# Tuning a nanobody against a Microvirga DUF6894 protein

The target is a DUF6894 domain-containing protein from Microvirga, possibly just one domain of it: MVRYYFGIYEGSELVPDEEGSEFDSPEAAVHGAARAAAEIGTSQLVKGDLRDVVIEVRDERRQRVFTVTASMTIERHTPLSLVPHP

The starting binder is a 120-residue nanobody: QVQLQESGGGLVQPGGSLRLSCAASGSTFSDSSFGWYRQAPGKQREQVATIGIFYLRLYADSVKGRFTISRDNAKNTVYLQMNSLKPEDTAVYYCNAFDLYEGGGFSDSWGQGTQVTVSS

Predicted starting complex, target first:
């Protein structure tokens, strides 16, 4: 078990994780961060919030080992205008 | 299906504090993300604060430093501590639970809301 710390960005500001969580491997930590990012991102998307979800994963030495980003977009298509003929 | 019951709303003076509670029942609380959203008359519902799995917390800029979201997995309860309240915080506050399932399905559950009024 290795402890990892999941920080989340609010704009350019990192909100650090003071507690951390234990994982069996770096791959498990990345999957946990990806799960969290997907959950936050999907929740935001269905509510019309398109902010990126950016989670920074640090190891026990507080060194950055992964960054997970979930990005969402909504593309609005405008119908063709009707132009009356004089 | 998760059922949500808010409590703790009321009338408070500017600068005052309130603590909202959201009791969750139904599926697995620890696997869910939770949030508080608010809607003032004539405005769209907006995010106030969310708390995810692994206790990842996000706040709206307008409440950052004044509001704190927390969760108690043993009591299946989410809290919003609201300090330094302003008239602009007046709204109906809704608890939200979000579950993302394996395979990509999801559920998005809402409480009925609790009124918070900040007025002298």
């Amino acid at each position: 078990m290795v402890r990892y710390y999941f920080g989340i960005y609010e704009g350019s500001e990192l909100v650090p994780d003071e507690e951390g969580s234990e994982f069996d491997s770096p791959e498990a930590a990345v999957h946990g961060a990806a799960r969290a990012a997907a959950e936050i991102g999907t929740s935001q998307l269905v509510k019309g919030d398109l902010r990126d979800v950016v989670i920074e994963v640090r190891d026990e030495r507080r060194q950055r080992v992964f960054t997970v980003t979930a990005s969402m977009t909504i593309e609005r298509h405008t119908p063709l205008s009707l132009v009356p003929h004089p | 299906q998760v059922q949500l019951q808010e409590s703790g709303g009321g009338l408070v003076q500017p600068g005052g504090s309130l603590r909202l509670s959201c009791a969750a029942s139904g599926s697995t609380f620890s696997d869910s993300s939770f949030g508080w959203y608010r809607q003032a008359p004539g405005k769209q519902r907006e995010q106030v604060a969310t708390i995810g799995i692994f206790y990842l917390r996000l706040y709206a800029d307008s409440v950052k430093g004044r509001f704190t979201i927390s969760r108690d997995n043993a009591k299946n309860t989410v809290y919003l501590q609201m300090n330094s309240l302003k008239p602009e915080d007046t709204a109906v506050y809704y608890c939200n639970a979000f579950d993302l399932y394996e395979g990509g399905g999801f559920s998005d559950s809402w409480g009925q809301g609790t009124q918070v009024t900040v007025s002298s």

The site combines a helical stretch of the target, from G32 to K47, with strand residues including F6, I8, E10, F23 and I55, and the loop residue R51. Numbering runs sequentially along each chain, without an antibody scheme.

All structures and binding effects here are computed, not measured. Mutations are always in the nanobody, and each variant is compared with the parent sequence, the best design up to that point.

## 1. What does I53L/Y59N do?

In CDR2, I53 rests against target R35 and A36, while Y59 makes a backbone hydrogen bond to target E10.

Prediction: The modelled interaction gets stronger, and this becomes the parent sequence. L53 also reaches target E39, N59 keeps the backbone bond, and binder L100 gains target T42. Leucine's shape may suit the helix better, though neither mutation is tested alone.

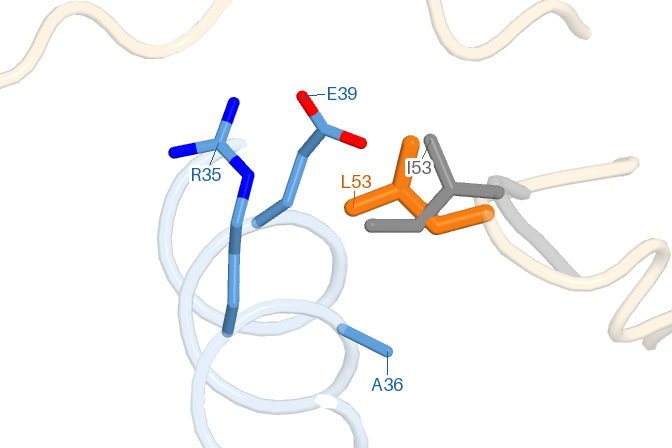
I53L beside target R35, A36 and E39, with the old side chain gray, the new one orange and target residues blue. Only one of the repeated predictions is pictured each time, with dashes for its possible hydrogen bonds; the discussion ignores those that don't recur across predictions.

## 2. How does F98W/L100V fare?

Both sit in CDR3. F98 covers target E39, T42 and S43, and L100 covers A38, E39 and T42.

Prediction: Predicted affinity decreases sharply. Despite new hydrogen bonds to the helix, W98 loses T42 and V100 loses A38, and binder Q47 releases target R51. The resized side chains probably fit less snugly.

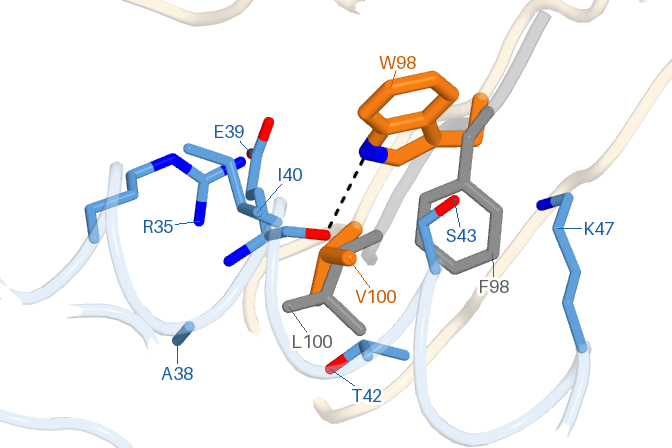
F98W/L100V with target R35, A38, E39, T42 and S43.

## 3. What happens with L56Y/D99I?

CDR2's L56 nestles among target F6, I8 and I40. D99, in CDR3, only grazes target E39.

Prediction: This is a much poorer predicted binder. Y56 loses F6, gains A36 and hydrogen-bonds to E39, while I99 makes no lasting contact. Binder S33 loses its E39 bond and L53 leaves R35 and A36, suggesting that tyrosine displaces its neighbours.

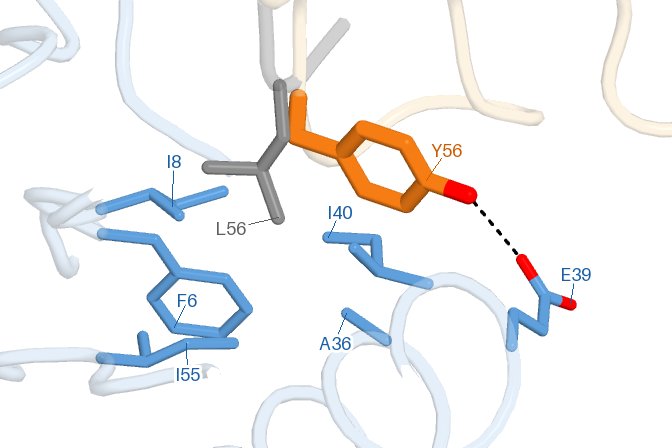
L56Y among target F6, I8, A36, E39 and I40.

## 4. What about S33N/L100M?

S33, in CDR1, lies against target E39 and hydrogen-bonds to it. L100 spans target A38, E39 and T42.

Prediction: The pair is expected to reduce affinity. N33 keeps the bond, but M100 retains only E39. Binder F106 gains target T42 and S43, which apparently cannot offset thinner packing, including losses at binder L53 and F98.

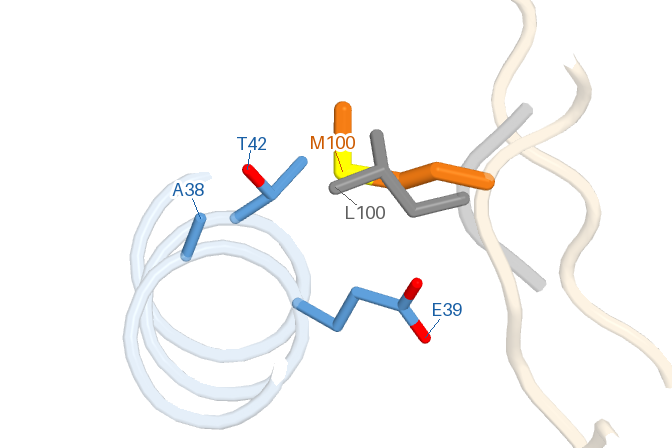
L100M near target A38, E39 and T42.

## 5. Where does Y55N/L56I lead?

Within CDR2, Y55 has no consistent partner, and L56 touches target F6, I8 and I40.

Prediction: Predicted affinity increases, so both mutations carry forward. N55 hydrogen-bonds to target E19, and I56 keeps F6 and I8 while giving up I40. The new bond may contribute, although it does not persist in later models.

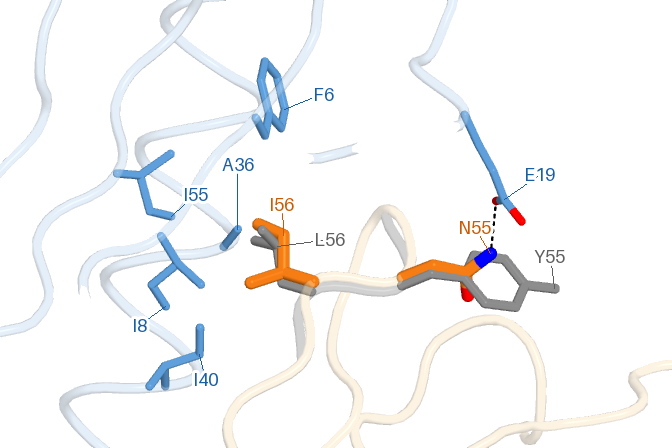
Y55N/L56I with target F6, I8, E19 and I40.

## 6. What is the effect of F54Q/D108G?

CDR2's F54 sits against target F6, F23 and G32. CDR3's D108 forms a salt bridge with target K47.

Prediction: The modelled interaction gets far weaker, with no reliable placement of the nanobody. Glutamine removes a ring from an aromatic cluster and glycine removes a charge pair. Either could be responsible.

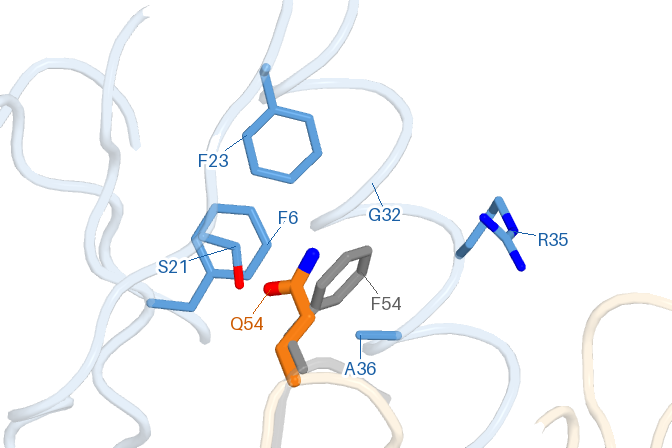
F54Q laid onto the earlier design's pose, near target F6, F23 and G32.

## 7. How does R57D/L100S compare?

R57, in CDR2, brushes target I8, E10 and V15. L100 lies along target A38, E39 and T42.

Prediction: A large drop in affinity is expected, and the binding geometry becomes uncertain. Aspartate might repel E10, while serine is probably too small and polar to replace leucine's packing.

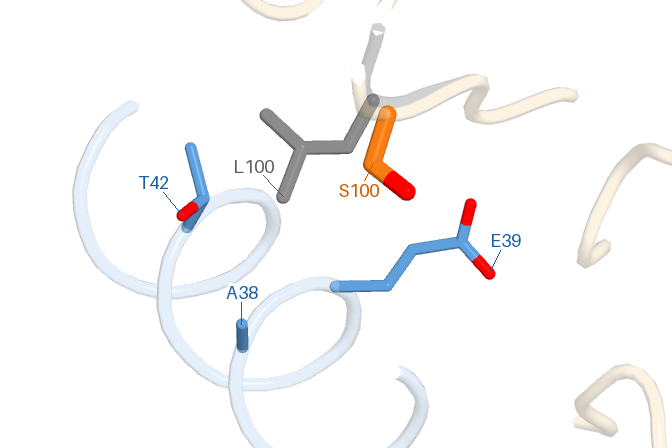
L100S laid onto the earlier design's pose, beside target A38, E39 and T42.

## 8. What comes of S33A/L53T?

S33 hydrogen-bonds to target E39, and L53 leans on target R35, A36 and E39.

Prediction: The variant is a far poorer predicted binder. A33 touches E39 but lacks a hydroxyl to bond with it, and the shorter T53 hardly reaches the helix. Both changes plausibly loosen the hold around E39.

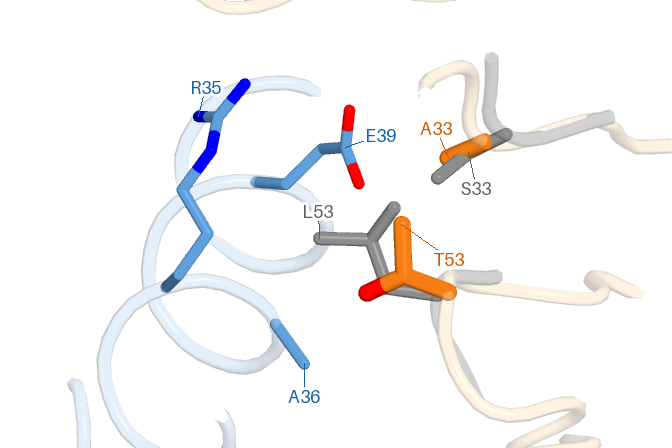
S33A/L53T facing target R35, A36 and E39.

## 9. How does L53E/N59Y perform?

L53 contacts target R35, A36 and E39. N59 bonds to target E10 through the backbone.

Prediction: Predicted affinity decreases. E53 makes a salt bridge with R35 but sits close to the equally negative E39, so repulsion and lost packing may outweigh the gain. The restored Y59 keeps the backbone bond.

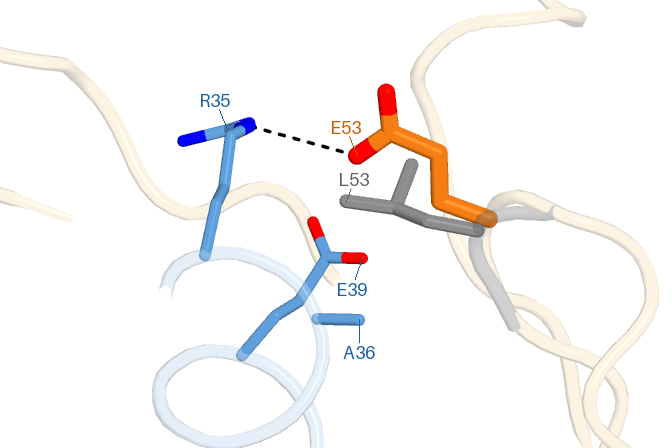
L53E with target R35, A36 and E39.

## 10. What follows from L58P/L100Q?

CDR2's L58 rests on target I8 and E10, and L100 on target A38, E39 and T42.

Prediction: The pair is expected to reduce affinity greatly, and the complex cannot be modelled with confidence. Proline may distort the backbone beside binder N59, while glutamine puts a polar group where leucine fitted.

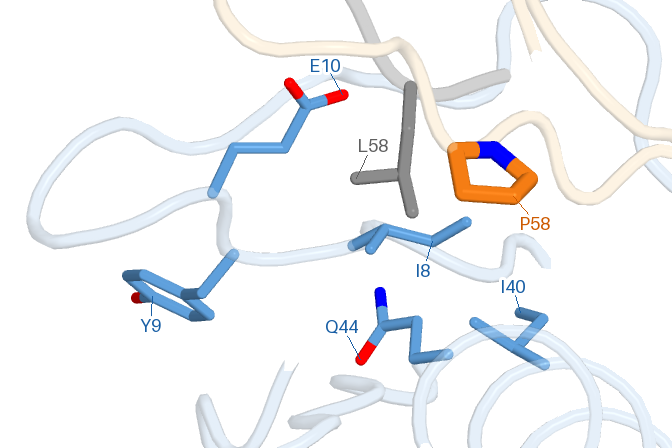
L58P near target I8, Y9 and E10.

## 11. What does S32Y/D99R do?

CDR1's S32 makes no lasting target contact, and D99 only skims target E39.

Prediction: This is a better predicted binder and the new parent sequence. Y32 stays off the target and R99 still only skims E39. Binder F106 gains target T42 and S43, as F98 and L100 release T42. The contacts offer no clear explanation, though a positive charge near E39 could help.

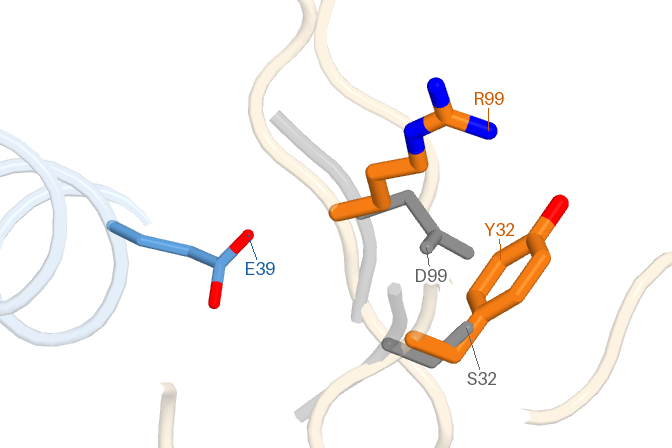
S32Y/D99R, with target E39.

## 12. What happens with S33G/G52D?

S33 supplies a hydrogen bond to target E39. G52, in CDR2, lightly touches target I40.

Prediction: Predicted affinity falls steeply. G33 loses E39, D52 presses against I40, and binder L53 loses its helix contacts. A charged side chain beside hydrophobic I40 may push the loop away, compounding the missing bond.

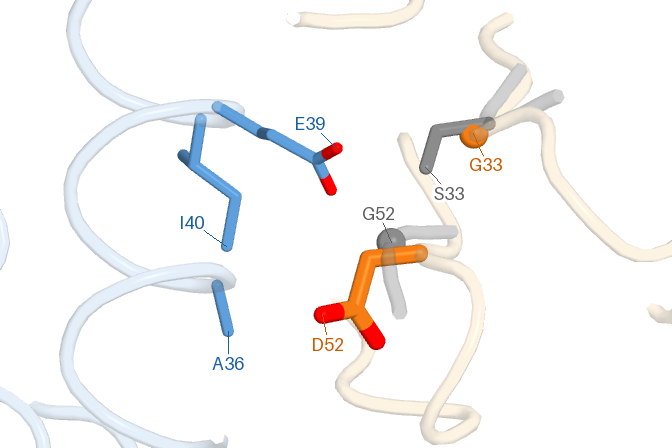
S33G/G52D near target A36, E39 and I40.

## 13. What about L53I/I56R?

L53 meets target R35, A36 and E39, while I56 now touches target F6, I8 and I55.

Prediction: The modelled interaction gets much weaker, and no dependable pose emerges. The starting design accommodates I53, so suspicion falls mainly on arginine, a long, charged residue in a hydrophobic patch.

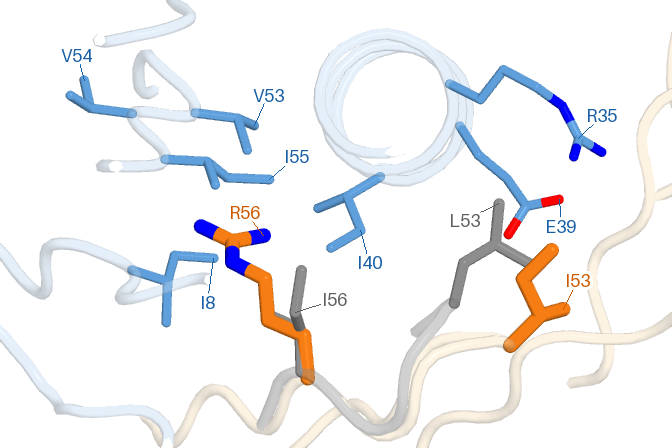
L53I/I56R laid onto the earlier design's pose, with target I8, R35, E39, I40 and I55.

## 14. How does L53H/E102Q fare?

L53 covers target R35, A36 and E39. CDR3's E102 has only slight contact with R35.

Prediction: Predicted affinity is essentially unchanged, and the parent sequence stays. H53 hydrogen-bonds to E39, Q102 remains peripheral, and binder N55 bonds to target D17 and G20. These polar contacts may compensate for leucine's lost packing.

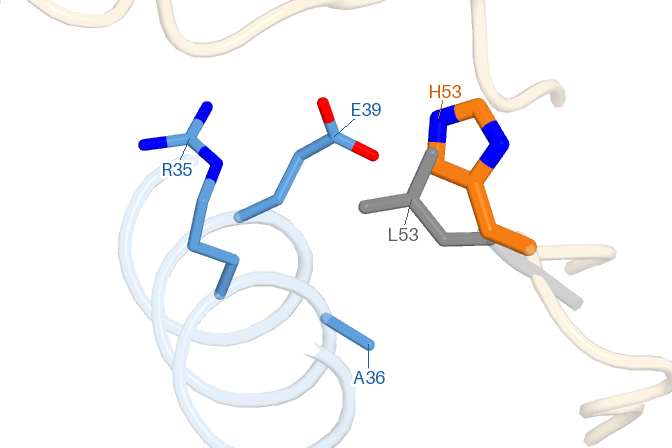
L53H beside target R35, A36 and E39.

## 15. Where does L100V/F106M lead?

L100 touches target A38 and E39, with a backbone bond to the latter. CDR3's F106 lies across target T42, S43 and V46.

Prediction: The result is a poorer predicted binder. V100 keeps the bond but trades A38 for T42, and M106 retains the ring's partners. Losing A38 may matter, or methionine may cover the same surface less well.

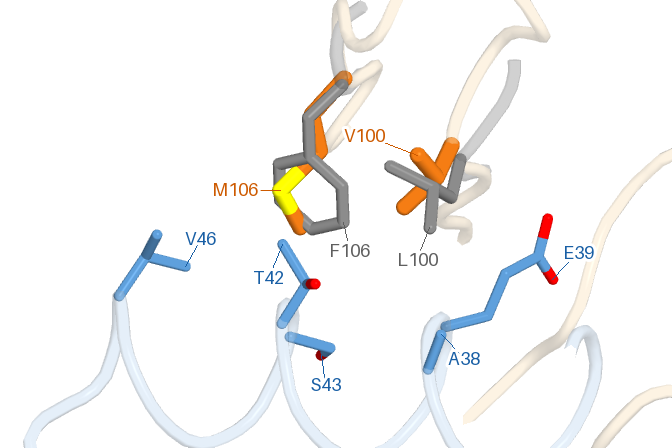
L100V/F106M along target A38, E39, T42, S43 and V46.

## 16. What is the effect of L58R/F106G?

L58 sits against target I8 and E10, and F106 against target T42, S43 and V46.

Prediction: These mutations are expected to reduce affinity substantially. R58 gains a salt bridge to E10 and bonds to target Y9 and Q44, but approaches the positive R51. G106 loses the helix, and binder N59 loses its E10 bond. The new polar contacts apparently cannot cover these costs.

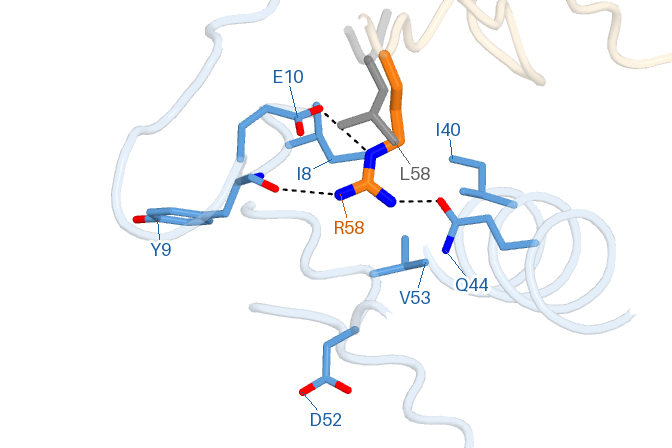
L58R with target I8, Y9, E10 and Q44.

## 17. How does F98N/L100F compare?

F98 contacts target E39 and S43, while L100 contacts target A38 and E39.

Prediction: Predicted affinity decreases by a wide margin. N98 scarcely meets E39, F100 loses A38 and the backbone bond, and binder N96 releases target K47. A ring at 100 seems unable to replace the one at 98.

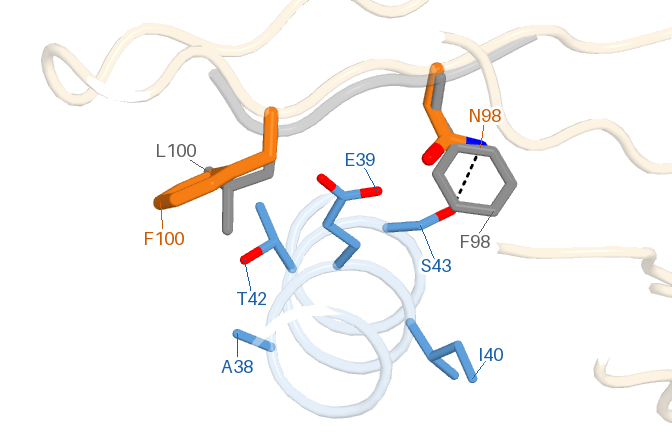
F98N/L100F facing target A38, E39 and S43.

## 18. What comes of I56M/D108Y?

I56 fits among target F6, I8 and I55, and D108 pairs with target K47.

Prediction: The modelled interaction gets far weaker. M56 keeps its partners and adds target A36. Y108 forfeits the salt bridge and settles on target V46, which binder F106 loses. That makes D108Y the likelier cause.

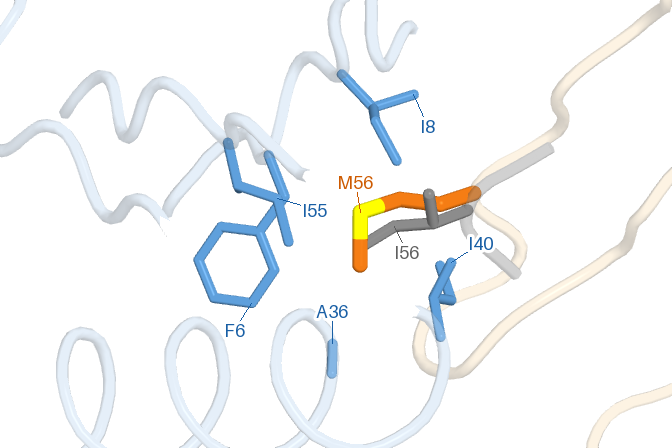
I56M among target F6, I8, A36 and I55.

## What this target wants from a binder

The best design is variant 11, carrying S32Y/I53L/Y55N/L56I/Y59N/D99R. It is a far better predicted binder than the start, with a confidently modelled interface.

Its sequence is: QVQLQESGGGLVQPGGSLRLSCAASGSTFSDYSFGWYRQAPGKQREQVATIGLFNIRLNADSVKGRFTISRDNAKNTVYLQMNSLKPEDTAVYYCNAFRLYEGGGFSDSWGQGTQVTVSS

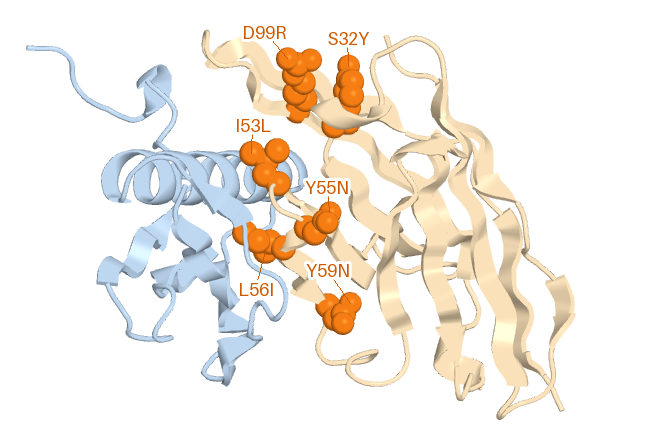
The final complex, with the target pale blue, the binder pale orange and side chains that differ from the start as orange spheres.

Because mutations come in pairs, preferences at single positions are inferences. In CDR2, the predictions favor aromatic F54 against target F6 and F23, and medium-sized hydrophobic residues at 56 and 58 over target I8. Position 53 suits leucine against the helix, with histidine a possible alternative.

Along that helix, they favor binder F98, L100 and F106, covering target A38 to V46. Every variant replacing L100 is a poorer predicted binder.

The favored polar contacts pair binder S33 with target E39, and binder N96 and D108 with target K47. The final model also links binder Q47 to target R51, and the binder's N59 backbone and K64 to target E10.

The predictions argue against tyrosine or arginine at 56, acidic residues at 52 or 53, proline at 58, and removing the aromatic rings or D108's charge. Extra hydrogen bonds and salt bridges do not improve the prediction in variants that sacrifice close packing along the helix.